The target is the addiction module toxin RelE from Campylobacterota.

Target sequence: MAKIEYIPNFAKKIKKLNKKNKNLLNDIKELVKVLEKEPTTGIFLGNDIYKIRIANSSKHIGKRGGFRVITYYVDENEIIYLIEMYEKNSIENISIKKLTEIIEKEIINN

Starting binder: MKTEAERQREELRRAARLIREEVERYGSSDPEFLAELVDDLRFGIEAVPGPPPAVIAYYRELVARLERARQ

In silico complex, binder last:
Amino acid sequence: MAKIEYIPNFAKKIKKLNKKNKNLLNDIKELVKVLEKEPTTGIFLGNDIYKIRIANSSKHIGKRGGFRVITYYVDENEIIYLIEMYEKNSIENISIKKLTEIIEKEIINN
Amino acid sequence: MKTEAERQREELRRAARLIREEVERYGSSDPEFLAELVDDLRFGIEAVPGPPPAVIAYYRELVARLERARQ
Repeated sequence: MAKIEYIPNFAKKIKKLNKKNKNLLNDIKELVKVLEKEPTTGIFLGNDIYKIRIANSSKHIGKRGGFRVITYYVDENEIIYLIEMYEKNSIENISIKKLTEIIEKEIINN
Repeated sequence: MKTEAERQREELRRAARLIREEVERYGSSDPEFLAELVDDLRFGIEAVPGPPPAVIAYYRELVARLERARQ
């Protein structure tokens, strides 16, 4: 089974989201269980990056309207990195350039 | 150790299964969900380096189908 790593950027997003979503950590625990069995869960966006939709149990919202989680997984490393997390209605742009910079800084060049 | 062809087939099967679950089970009654899905698929199609060719072909076919359904 692949290992789960929480990078600094992801930890910051969890801290912020947890203020508004008191059951957030349970939602993440459920995601981790899925990822441990199937590391390539989600829509593959290229660059070893995946996008996963999960429910927001704090607000009783299903996967369609809940959270999005970005992961980075390189098959040979057997480590799943949790990169980014945001709500469906977030106006923040998720760009490949920003995701690549985070991966370079916090995973590859750390 | 898996061959590159076996890895590509597995990635296609996973992509197809996940997308089927999100599209077919939720239906076409949620235009915002379908629009987001189309954007995600296009993101993957345009990525460099991107998904394996078979997955890209599947994404393109699905985008075309979903856009026709939205008319």

All structures and binding effects here are computed predictions, not measurements.

E36K in the binder, compared with the working design (the best so far, for now the starting sequence), is predicted to loosen binding. It reverses a charge on helix 2, but neither version docks in a reliable position, so no particular contact can be blamed.

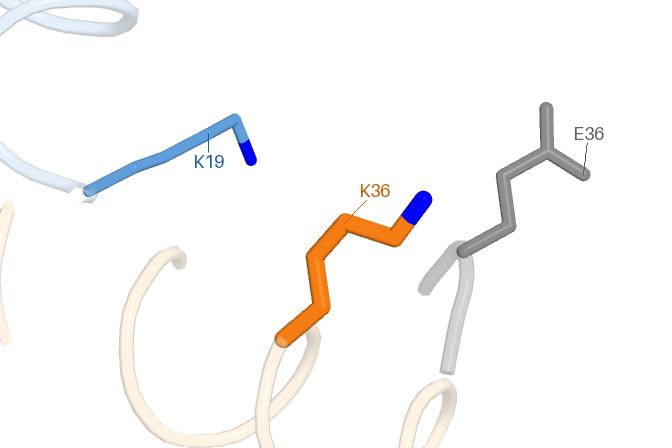
E36K near target K19, with the old binder laid onto the new pose; close-ups show the old side chain in gray, the new one in orange and target residues in blue. Dashes in these pictures mark polar contacts in a single prediction; the text follows the consensus of the predictions, so the two can differ.

After P52G, the binder is expected to bind about as before. Glycine should make this loop more flexible than proline does, but it forms no lasting contact with the target. The working design keeps P52.

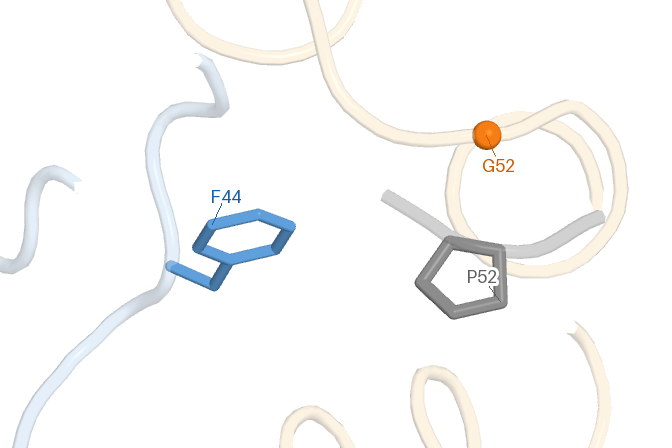
P52G, with target F44.

Once E22L/P51I is made, the modelled interaction with the target is undermined. This mutant removes an acid from helix 1 and a proline from the loop. Its placement is as uncertain as the starting binder's, so the loss has no clear structural explanation.

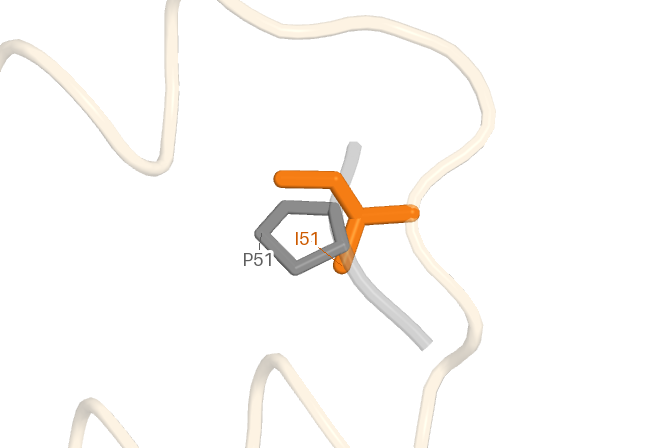
P51I, with the old binder laid onto the new pose and no target residue close enough to draw.

L18A/D40R, set against the working design, produces looser predicted binding. It trims a hydrophobic side chain on helix 1 and reverses a charge on helix 2. There is still no dependable docked structure, and the two effects can't be separated.

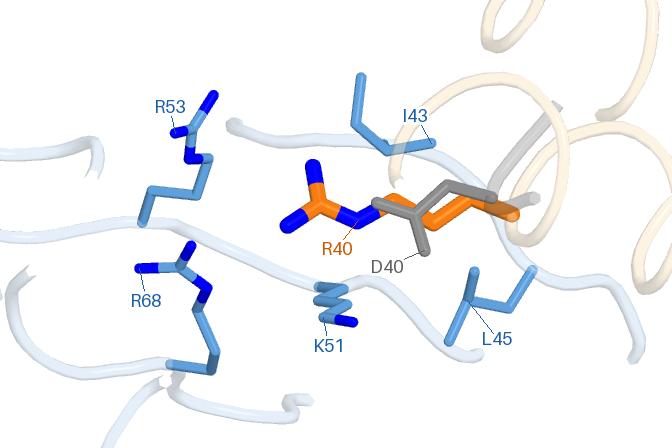
D40R, with target I43, L45, K51, R53 and R68.

After E11R/D40L, the binder is predicted to bind more loosely. Helix 1 trades an acid for a base, and helix 2 trades one for a hydrophobe. Losing negative charge may be a poor match for such a lysine-rich target, though without a settled pose that is only a guess.

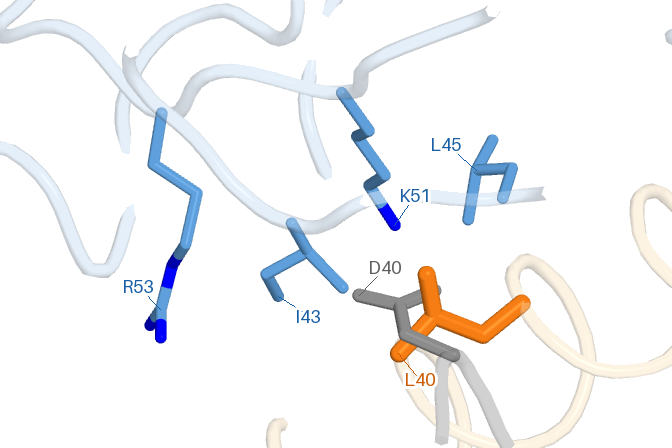
D40L, with target I43, L45, K51 and R53.

Once L37K/D39N is made, the predicted interaction is greatly strengthened, and this mutant becomes the working design. The binder now docks in a defined way, yet the new helix 2 residues don't explain why. K37 sits near target R53, a like charge, and N39 has no consistent partner. Perhaps the pair changes how the helix presents its other side chains, but neither mutation can be credited alone.

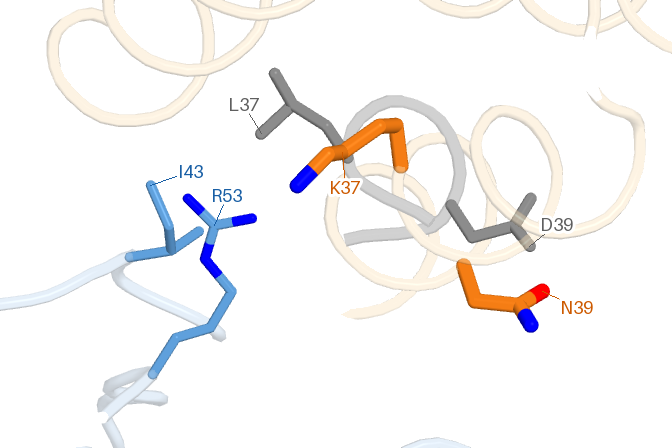
L37K/D39N, with target I43 and R53.

E32S/D40A, compared with this new working design, is predicted to produce far looser binding. On helix 2, E32 hydrogen-bonds to target N89, while D40 rests against target L45 and forms a salt bridge with K51. Serine and alanine are shorter and uncharged, and the mutant no longer docks reliably. Either loss could be responsible.

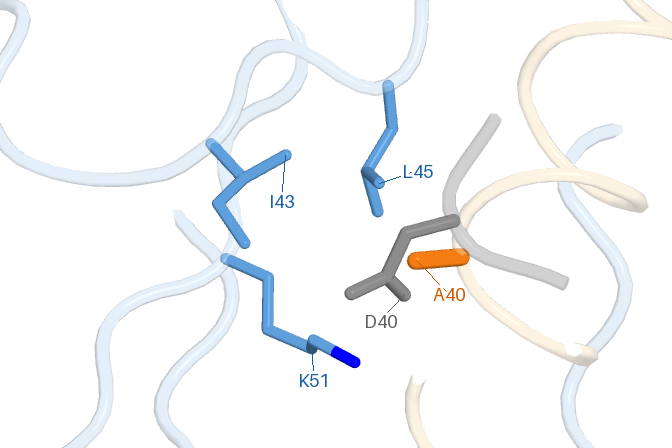
D40A, with target I43, L45 and K51.

After Q8M, the binder is expected to bind much more loosely, and its placement becomes uncertain. Q8 on helix 1 lies against target F44 and hydrogen-bonds to the backbone of target N47. Methionine could plausibly cover an aromatic ring, but it can't replace the amide's hydrogen bond, which suggests that the polar tip matters here.

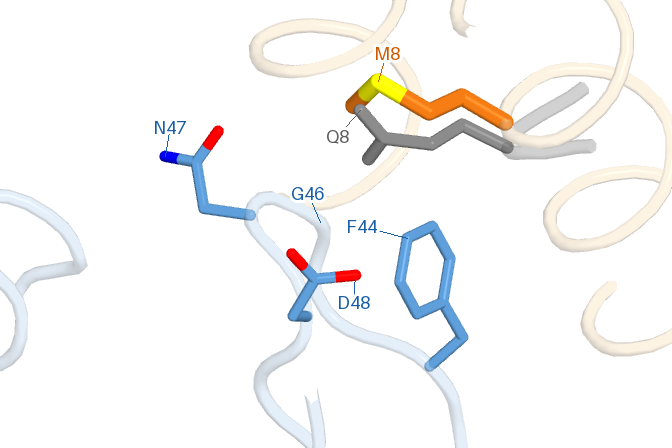
Q8M, with target F44, G46, N47 and D48.

Once E22Y is made, the computed interaction is severely undermined. E22 on helix 1 forms a salt bridge with target R53. Tyrosine removes that charge and adds a bulky ring, and the defined pose disappears. The arginine appears to need an acidic partner at this position.

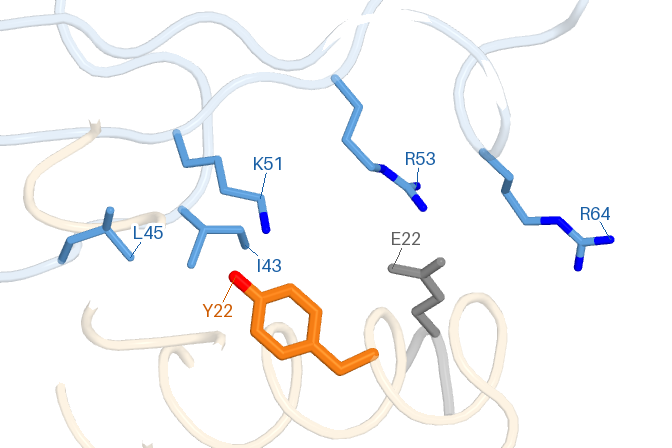
E22Y laid onto the earlier design's pose, with target I43, K51, R53 and R64.

F43L produces tighter predicted binding than the working design and is carried forward. The phenylalanine on helix 2 touches target L45, I94, S95, I96 and L99, whereas leucine keeps only I96. Touching more residues isn't necessarily better. My reading is that the smaller side chain stays hydrophobic while letting the helix settle more comfortably.

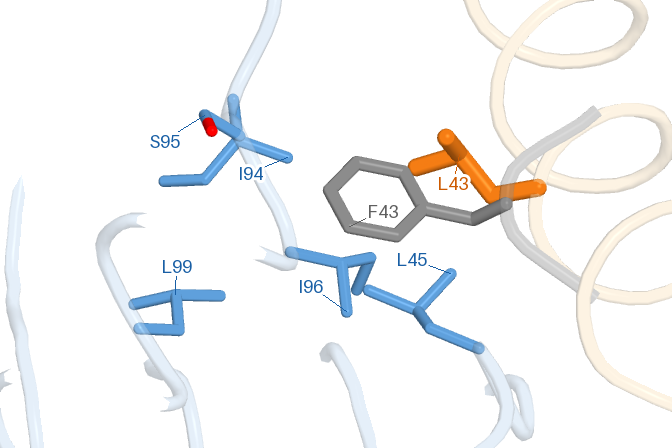
F43L, with target L45, I94, S95, I96 and L99.

After E36Q, the binder is predicted to bind far more loosely. E36 on helix 2 lies along target K51 and makes salt bridges with both K51 and R68. Glutamine has nearly the same shape but no charge, and the mutant can't be placed with confidence. That points to the charge itself and fits the earlier loss with E36K.

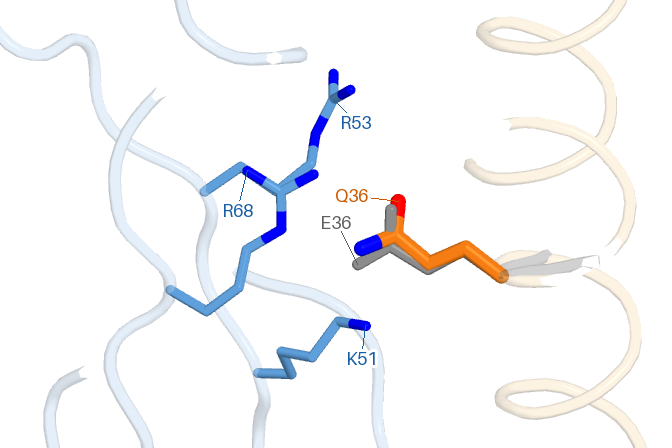
E36Q laid onto the earlier design's pose, with target K51, R53 and R68.

Once R7Y is made, the predicted interaction is preserved at about the level of the working design. R7 on helix 1 pairs with target D48, while tyrosine finds no regular partner. This salt bridge seems dispensable, perhaps because water competes well for it. With nothing gained, R7 stays.

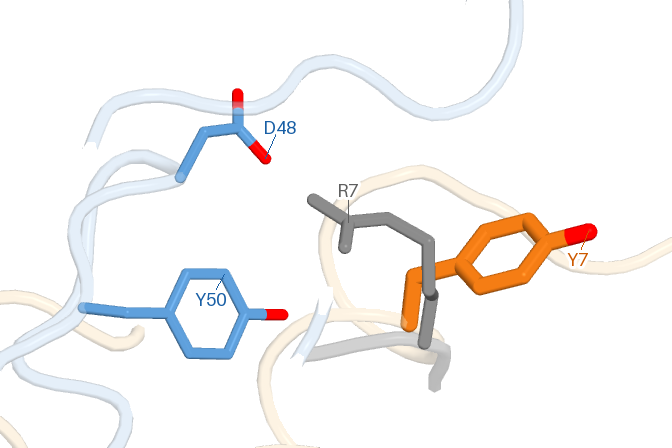
R7Y, with target D48 and Y50.

L43E, relative to the working design, is expected to produce much looser binding. Glutamate on helix 2 still touches target I96, but holding a carboxylate against a hydrocarbon probably costs it favorable hydration. Other contacts shift too: binder Y26 leaves target R64, and binder E32 loses its hydrogen bond to target N89. A new salt bridge from binder D30 to R64 doesn't make up the difference.

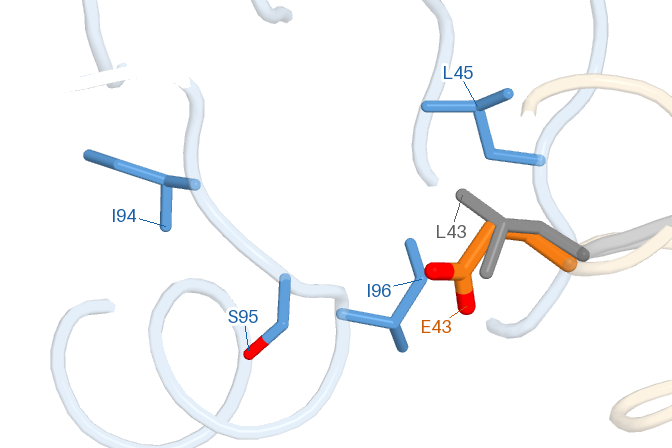
L43E, with target L45, I94, S95 and I96.

After Y26E, the binder is predicted to bind tighter, and the mutation joins the working design. Tyrosine on helix 1 leans on target R64, whereas glutamate forms a salt bridge with target R53. Meanwhile D30, in the binder's adjoining loop, pairs with R64. This basic patch seems better served by acids than by the aromatic ring. The D30 bridge also appears with L43E, so it is no guarantee of improvement by itself.

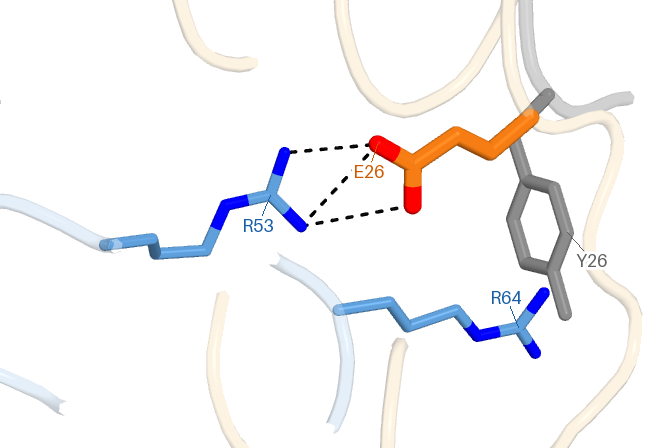
Y26E, with target R53 and R64.

Once R13A is made, the modelled interaction is essentially preserved. Neither arginine nor alanine at this helix 1 position keeps in contact with the target, and both suit a helix, so the tolerance makes sense. The working design retains R13.

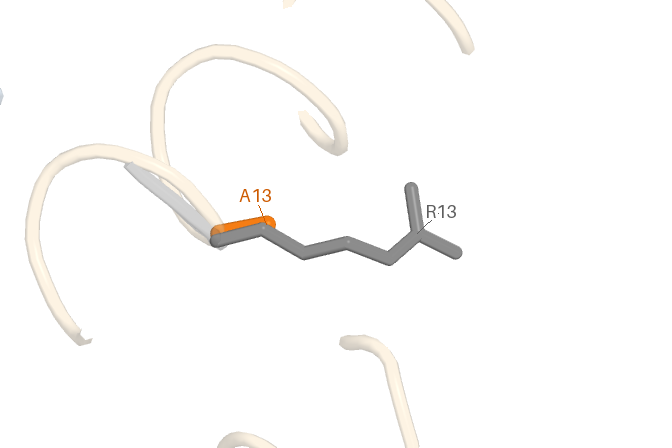
R13A, with no target residue close enough to draw.

L18K/D40K is predicted to produce far looser binding than the working design, and the docking becomes unreliable. L18 on helix 1 sits against target I43, while D40 on helix 2 contacts target L45 and pairs with K51. The lysines would put a charge on a hydrophobic contact and turn an attraction into a repulsion. Both look costly, though their shares are unknown.

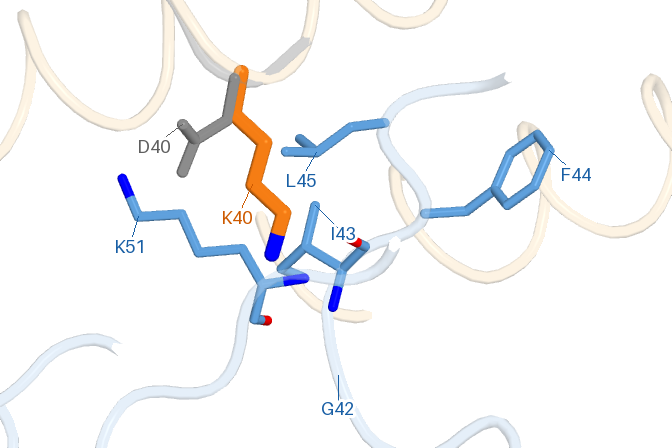
D40K laid onto the earlier design's pose, with target I43, F44, L45 and K51.

After E22D, the binder is expected to bind about as before. Aspartate is one methylene shorter but still reaches target R53 from helix 1. Taken with E22Y, this suggests that the position needs a negative charge and is forgiving about its exact length. E22 stays in place.

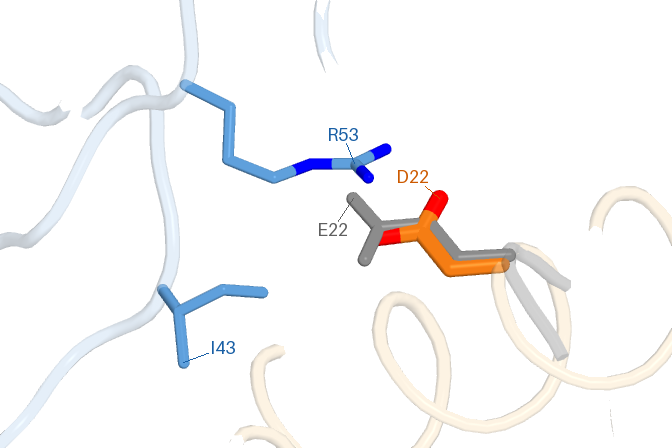
E22D, with target I43 and R53.

Once E36D is made, the predicted interaction is weakened. The same shortening, this time on helix 2, keeps the salt bridge to target K51 but loses the one to R68. Alongside the lysine and glutamine mutants, it suggests that position 36 needs both the charge and the reach of glutamate.

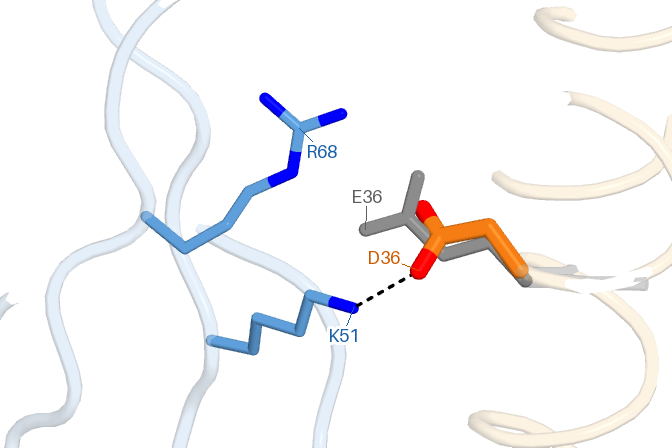
E36D, with target K51 and R68.

V48F, compared with the working design, produces looser predicted binding. Valine in the loop after helix 2 only grazes target F44, and the larger phenylalanine makes no persistent target contact. Binder L12 does come against F44, hinting at some rearrangement, but the contacts don't really account for the loss.

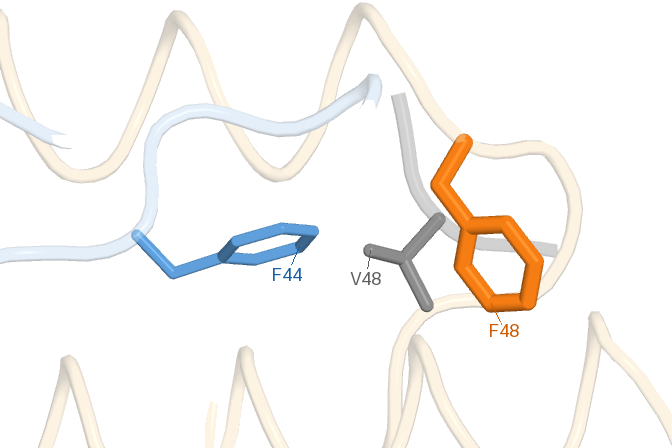
V48F, with target F44.

The best design overall is L37K/D39N/F43L/Y26E. It is predicted to bind far better than the starting sequence, with a confidently modelled interface.

Final binder: MKTEAERQREELRRAARLIREEVEREGSSDPEFLAEKVNDLRLGIEAVPGPPPAVIAYYRELVARLERARQ

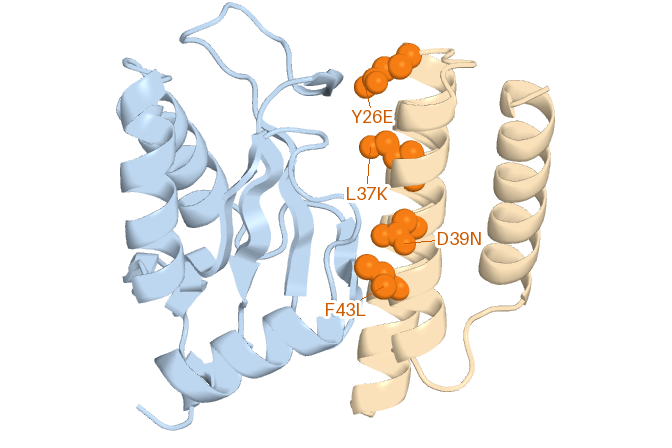
The whole final complex, with the target in pale blue, the binder in pale orange and side chains that differ from the start as orange spheres.

For this target, the predictions favor acids facing the basic patch of K51, R53, R64 and R68. Binder position 36 does best as glutamate, reaching K51 and R68. Position 22 accepts glutamate or aspartate opposite R53, and E26 adds to that pairing while D30 meets R64. D40 against K51 looks worth keeping, although it is only ever changed alongside another residue. K37 and N39 are favored as a pair, for reasons the contacts leave open.

Next to those charges, the predictions favor hydrophobic contacts of moderate size, with leucine at binder position 43 against target I96. In the final model, binder L18 and I19 also cover target I43, and binder Q8, E11 and A15 lie against target F44. Glutamine is preferred over methionine at position 8, probably for its hydrogen-bonding tip. Positions 7 and 13 tolerate the substitutions tried.

The things to avoid are neutralizing or reversing the acids that face the basic patch, shortening E36, putting an acid against target I96, and adding aromatic bulk at binder positions 22 or 48.